Editing a nanobody against a DUF1934 protein

The site on the target, a DUF1934 domain-containing protein from Sharpea, poses a problem of mixed chemistry. Its strands and loops present valines, a methionine and aromatic rings alongside glutamates, a histidine and a glutamine. A binder must cover the greasy groups while leaving the polar ones either a partner or access to water.

Target sequence: MNKKYIYKSVINHGSFKESVSYEEKGKYHYDQGNHVVKFVSNGEKFEISYNDHHVSLKHGQSNLFLSTFEEIENDYVTQYGVMHLTTRVLKLESAENKLSLIYELVVQGEVVSTVYIMLRGQELSDEA

Starting nanobody (VHH) sequence: EVQLVESGGGLVQAGGSLRLSCVASGIPVGLSMLAWYRQPPGNERDWVATIFIEHTGYADSVKGRFTVSRDNAKNTLYLQMNSLEPEDTATYYCWDQFKKIWGQGTLVTVSS

A model of the two together, with the target as the first chain:
Amino acid sequence: MNKKYIYKSVINHGSFKESVSYEEKGKYHYDQGNHVVKFVSNGEKFEISYNDHHVSLKHGQSNLFLSTFEEIENDYVTQYGVMHLTTRVLKLESAENKLSLIYELVVQGEVVSTVYIMLRGQELSDEA
Amino acid sequence: EVQLVESGGGLVQAGGSLRLSCVASGIPVGLSMLAWYRQPPGNERDWVATIFIEHTGYADSVKGRFTVSRDNAKNTLYLQMNSLEPEDTATYYCWDQFKKIWGQGTLVTVSS
Repeated sequence: MNKKYIYKSVINHGSFKESVSYEEKGKYHYDQGNHVVKFVSNGEKFEISYNDHHVSLKHGQSNLFLSTFEEIENDYVTQYGVMHLTTRVLKLESAENKLSLIYELVVQGEVVSTVYIMLRGQELSDEA
Repeated sequence: EVQLVESGGGLVQAGGSLRLSCVASGIPVGLSMLAWYRQPPGNERDWVATIFIEHTGYADSVKGRFTVSRDNAKNTLYLQMNSLEPEDTATYYCWDQFKKIWGQGTLVTVSS
């Protein structure tokens, strides 16, 4: 149930990259074929649901859906309006305590960002 | 038709400040990936700053001194330039990544 999570993300926007690394206590459960991980970092809630083929990424007001079977068009709601973002998975490796994901954000046929995510969970123990 | 028009360039003393504007038509600045580039005299065009949704990025040479922003009601991209140095002298261009469109440029001259 309660685990320690290491979350790392690199977002390559072409001209610049962003990276974050968080280490937080989080909660794990398994629900209808999905691994579900929830944690809070810097006041922002993360909810990541995944299996071998699908990923749902929620953090803040962002909510993206990804599939290894097809590109998915997401209607991404922002304070500026709705943006059509297509997600294209390049790599997905999933396990109970591990998600390794590479995907592209595509707008109007153009790759605008490549996103690298690693999530690893550890049991809360003195051995950690 | 998509068009980007820069303004606000001019002559300024070192240590001074200047705000550049890029008025867009045919695109909504809030849903676009927009950038500022600059071309120093006799040099290539260099990336300065980008804004995309809530994401902003800056070249190391301007970080902490320049701020990119936008006003969605006026459909305008801004570059606030503070603590200007003679090395900031360049023609500044706005760029729309999705449409692959440049503005005409606005000249900034920083005197010592």

Nothing here is measured, as all structures and binding effects are computed. Residues are numbered sequentially along each chain, not by an antibody scheme. Each mutant is made from, and compared with, the working design, meaning the best one so far.

1. The edit is phenylalanine 52 to alanine in the binder's CDR2 loop, where the ring rests against target Met83 and Val112. With alanine, predicted binding comes out far weaker than for the working design. No reliable bound pose emerges, probably because a methyl group cannot fill the ring's space on this hydrophobic patch. Phe52 stays.

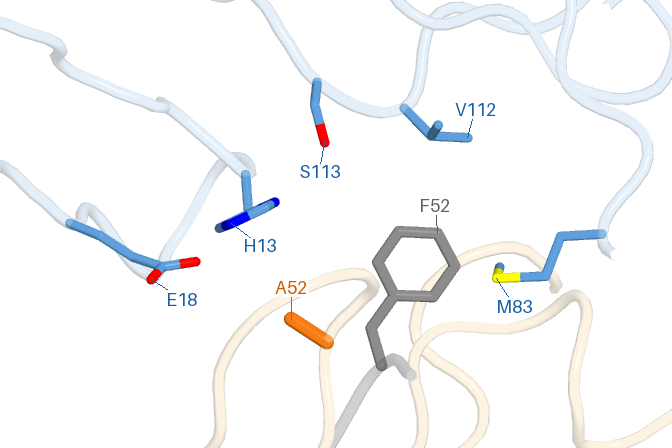
Phenylalanine 52 to alanine, with the old side chain gray, the new one orange, and target His13, Glu18, Met83, Val112 and Ser113 blue. Dashes in these pictures mark polar contacts in a single prediction; the text counts only contacts that most of the models share.

2. Glycine 57 to serine adds a side chain to a CDR2 residue that grazes target Phe16. Carrying serine, the binder is expected to attach much less firmly. Its placement becomes uncertain, and Gly57 stays. The position may lack room for a side chain, or need a backbone shape that favors glycine.

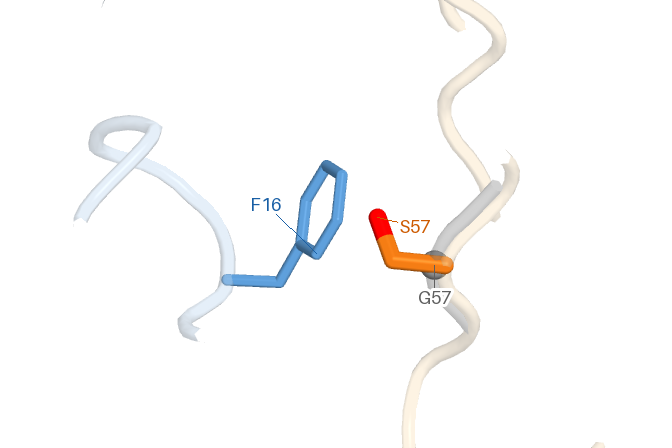
Glycine 57 to serine near target Phe16, overlaid on the earlier design's pose.

3. Threonine 50 to valine alters a CDR2 residue lying against target Phe16. This mutant's computed affinity is far lower than the working design's, and its contacts cannot be assigned with confidence. The two side chains are similar in size, so the threonine hydroxyl may matter, although the contacts show no partner for it. Thr50 is retained.

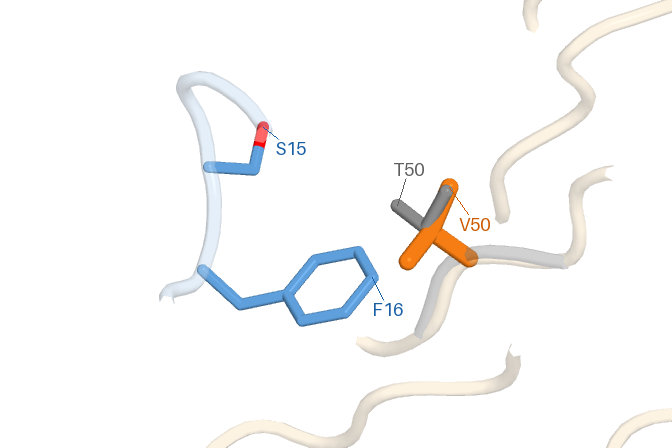
Threonine 50 to valine beside target Ser15 and Phe16, overlaid on the earlier pose.

4. Phenylalanine 98 to leucine replaces a CDR3 ring that sits on target Val107 and Val112. With leucine, modelled binding comes out about equal to that of the working design, which keeps Phe98. Leu98 holds on to target Val107 and meets Glu110 in place of Val112, suggesting that an aliphatic group can stand in for the ring.

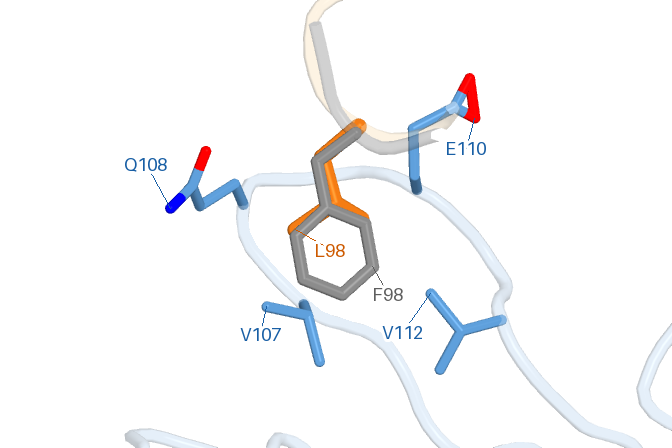
Phenylalanine 98 to leucine among target Val107, Gln108, Glu110 and Val112.

5. Isoleucine 53 to aspartate changes a CDR2 residue nestled against target Tyr76, Thr78 and Met83. Carrying aspartate, the binder is predicted to hold much less firmly. No convincing complex forms, plausibly because a carboxylate gives up water here without finding a countercharge. Ile53 remains.

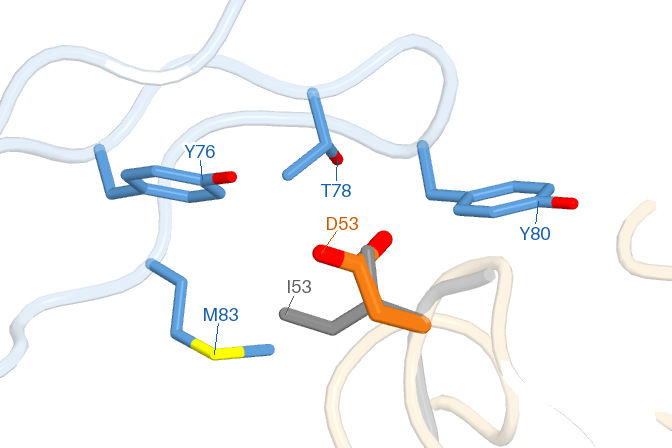
Isoleucine 53 to aspartate, laid onto the earlier pose with target Tyr76, Thr78, Tyr80 and Met83.

6. Histidine 55 to glutamine replaces a CDR2 ring that contacts target His13 and Glu18 and hydrogen-bonds to the latter. The mutant's predicted affinity is lower than the working design's. Gln55 still touches target Glu18 but hydrogen-bonds to His13 instead. A bond to the charged glutamate may be worth more, and His55 stays.

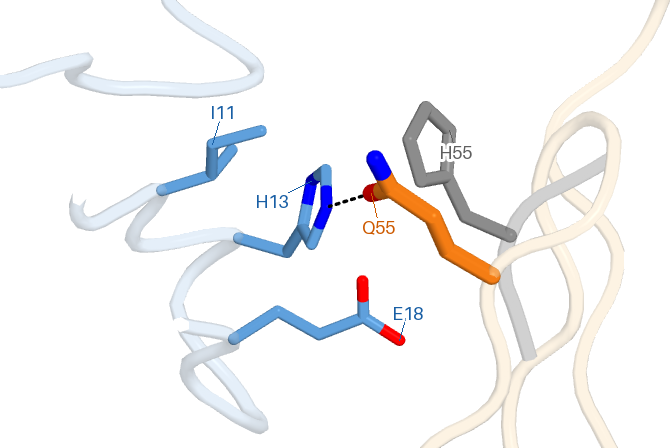
Histidine 55 to glutamine beside target Ile11, His13 and Glu18.

7. Phenylalanine 98 to aspartate puts an acid where the CDR3 ring meets target Val107 and Val112. With aspartate, computed binding comes out far weaker, so the edit is dropped. There is no dependable pose. The charge probably suits the valines poorly and may also repel target Glu110.

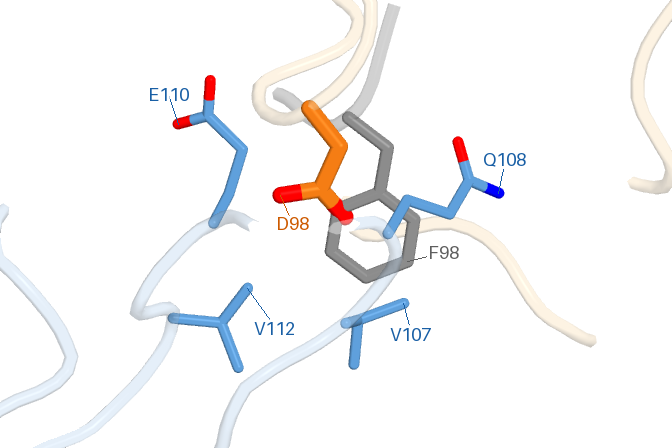
Phenylalanine 98 to aspartate, overlaid on the earlier pose with target Val107, Gln108, Glu110 and Val112.

8. Phenylalanine 98 to tryptophan enlarges the same ring over target Val107 and Val112. Carrying tryptophan, the binder is expected to attach far less firmly. It cannot be placed reliably, which suggests that the double ring is too bulky for this spot. The working design is unchanged.

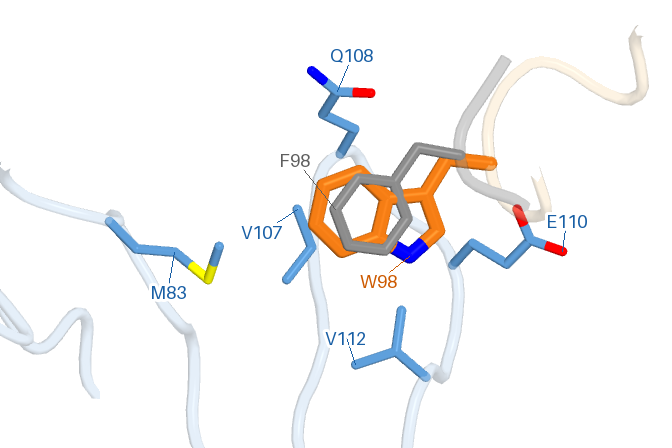
Phenylalanine 98 to tryptophan among target Met83, Val107, Gln108, Glu110 and Val112.

9. Glutamate 54 to aspartate shortens a CDR2 side chain that brushes target Tyr76. Modelled affinity seems about the same as for the working design, which keeps Glu54. Asp54 makes no lasting contact with the target, so the original light touch probably contributes little.

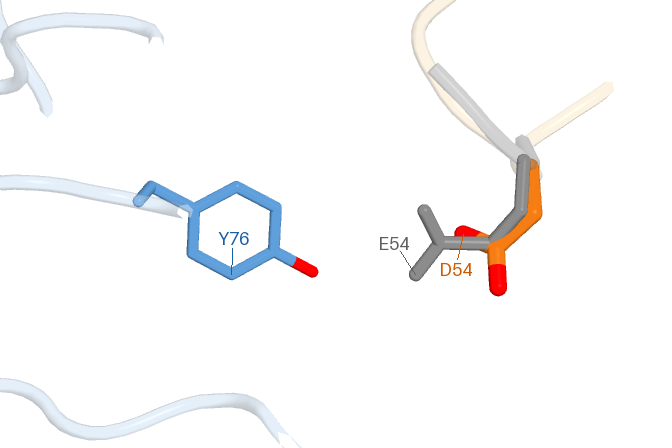
Glutamate 54 to aspartate near target Tyr76.

10. Leucine 31 to glutamate alters the CDR1 residue lying across target Tyr80, Gly81 and Met83. With glutamate, predicted binding comes out far weaker. The binder finds no clear seat, likely because a charge now faces a largely nonpolar surface. Leu31 is kept.

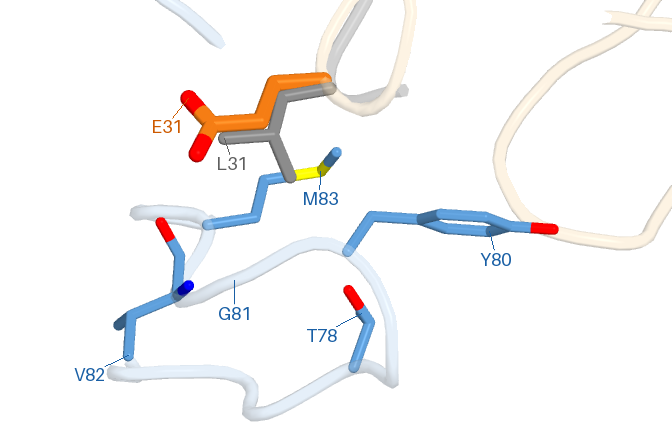
Leucine 31 to glutamate, laid onto the earlier pose with target Thr78, Tyr80, Gly81, Val82 and Met83.

11. Glycine 57 to arginine introduces a long, positive side chain where CDR2 skims target Phe16. Carrying arginine, the binder is predicted to attach much less firmly, and its pose is unresolved. Since small, neutral serine fares similarly, the loss of glycine itself is a likelier cause than charge. Gly57 stays.

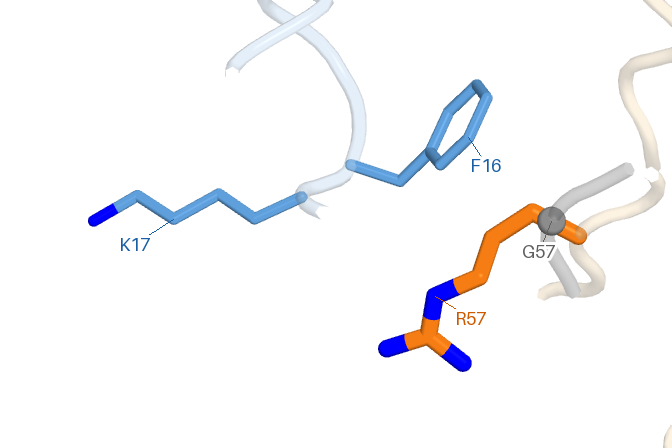
Glycine 57 to arginine beside target Phe16 and Lys17.

12. Methionine 33 to glutamine changes a CDR1 residue that leans on target Val112. The mutant's computed affinity is far lower than the working design's, with no trustworthy pose. Glutamine has a similar reach, but its polar amide is presumably costly to bury against valine. Met33 remains.

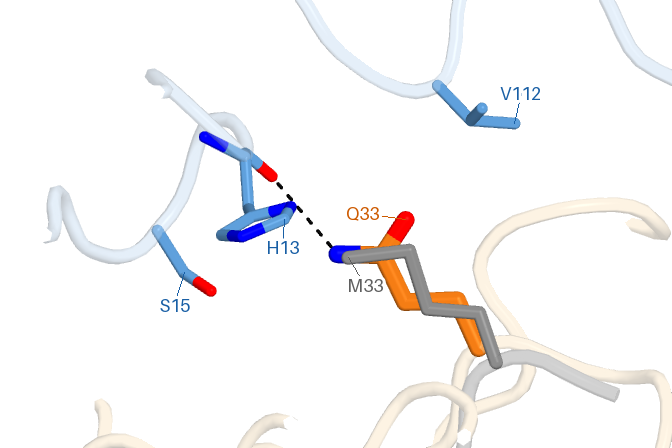
Methionine 33 to glutamine near target His13, Ser15 and Val112.

13. Phenylalanine 98 to isoleucine sets a branched chain where the CDR3 ring contacts target Val107 and Val112. With isoleucine, predicted binding comes out stronger, and this mutant becomes the working design. Ile98 keeps both valine contacts and adds target Gln108, which also gains a hydrogen bond from binder Lys99. Leucine is the same size and brings no gain, so branching next to the backbone may be what settles the loop.

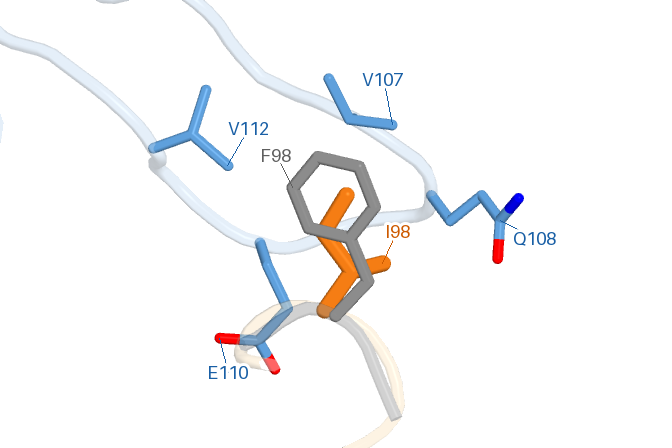
Phenylalanine 98 to isoleucine among target Val107, Gln108, Glu110 and Val112.

14. Threonine 56 to proline, made with Ile98 in place, alters a CDR2 residue in slight contact with target Phe16. Carrying proline, the binder is expected to attach far less firmly, so the edit is discarded. Pro56 makes the same faint contact, leaving the loss unexplained at the interface. Its ring may strain the backbone.

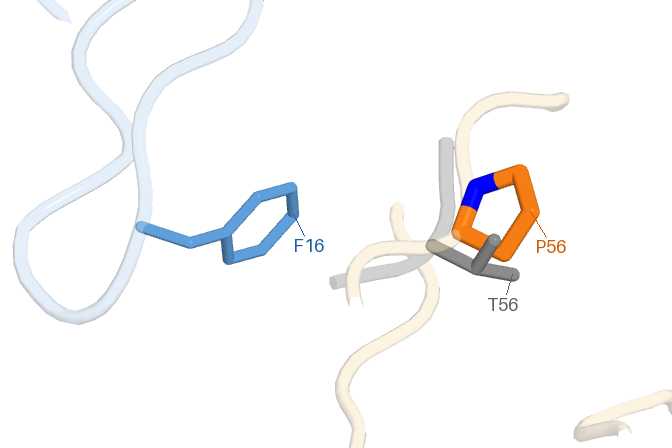
Threonine 56 to proline near target Phe16.

15. Threonine 56 to phenylalanine places an aromatic ring at that same glancing contact with target Phe16. Modelled affinity is far lower than the working design's, and the edit is set aside. No well-defined complex results, perhaps because the large ring crowds its neighbors and distorts CDR2.

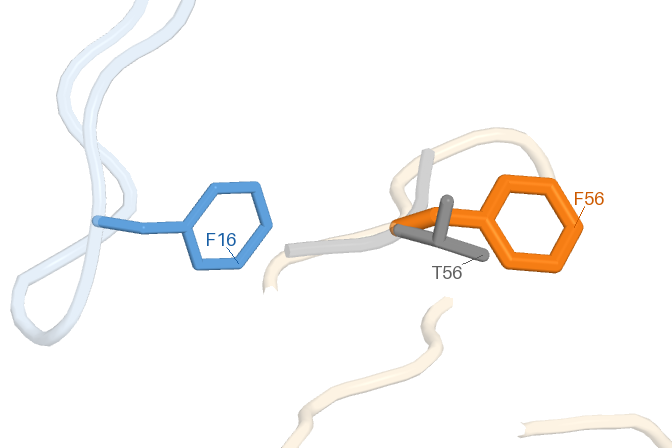
Threonine 56 to phenylalanine near target Phe16, overlaid on the earlier pose.

16. Leucine 31 to glycine removes the CDR1 side chain that meets target Tyr80, Gly81 and Met83. With glycine, computed binding comes out weaker, and Leu31 stays. Gly31 only brushes target Met83 and Val107. Together with the glutamate result, this suggests that the patch needs nonpolar bulk.

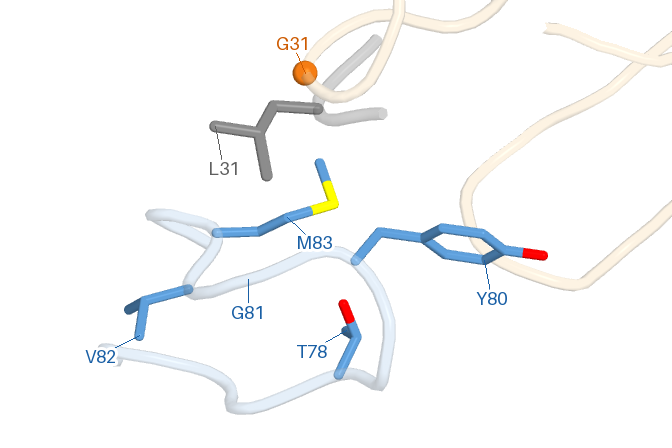
Leucine 31 to glycine beside target Thr78, Tyr80, Gly81, Val82 and Met83.

17. Threonine 56 to valine swaps a hydroxyl for a methyl where CDR2 grazes target Phe16. The mutant's predicted affinity is higher, and it becomes the working design. Val56 still touches target Phe16 only lightly, so contacts do not explain the gain. Unlike proline or phenylalanine, valine keeps threonine's compact, branched shape and may steady the local backbone.

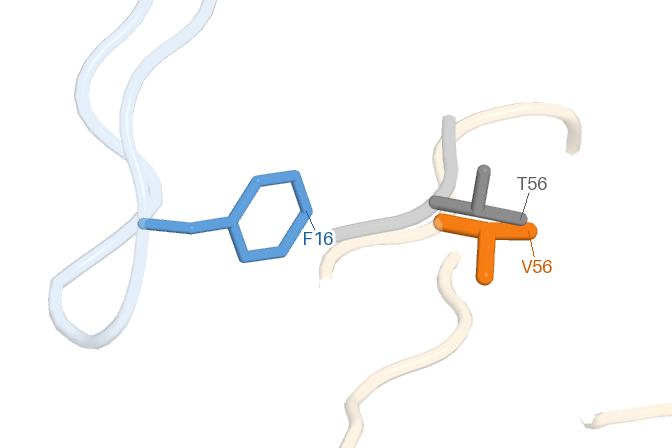
Threonine 56 to valine near target Phe16.

The best design overall carries two edits, phenylalanine 98 to isoleucine and threonine 56 to valine. It is predicted to bind better than the starting nanobody, and its interface is modelled with moderate confidence.

Final sequence: EVQLVESGGGLVQAGGSLRLSCVASGIPVGLSMLAWYRQPPGNERDWVATIFIEHVGYADSVKGRFTVSRDNAKNTLYLQMNSLEPEDTATYYCWDQIKKIWGQGTLVTVSS

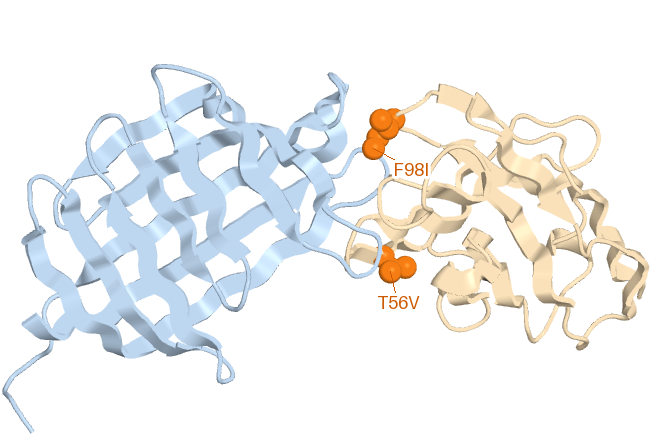
The whole final complex, with the target pale blue, the binder pale orange, and the changed side chains, Val56 and Ile98, as orange spheres.

For this target, the predictions favor a closely fitted hydrophobic center. Binder Leu31, Phe52 and Ile53 surround target Met83, while binder Met33, Phe52 and Ile98 cover target Val112. Position 98 does best with a medium-sized nonpolar side chain branched near the backbone. Binder Thr50, with its hydroxyl, is preferred to valine against target Phe16. Nearby, the binder does best with valine at 56 and glycine at 57, while either acid serves at 54.

Among the polar contacts, the predictions favor histidine at binder position 55, hydrogen-bonded to target Glu18. Binder Lys99 and Lys100 pair with target Gln108 and Glu110, respectively. In the binder's framework, Trp47 meets target Ser15 and Phe16, and Arg70 and Asn72 meet target Tyr80. No edit tests these lysines or framework residues.

The changes to avoid, by these predictions, are negative charge at binder positions 31, 53 or 98, a polar amide at 33, and cutting back the side chain at 31 or 52. Extra bulk is also disfavored at 56, 57 and 98, as is proline at 56.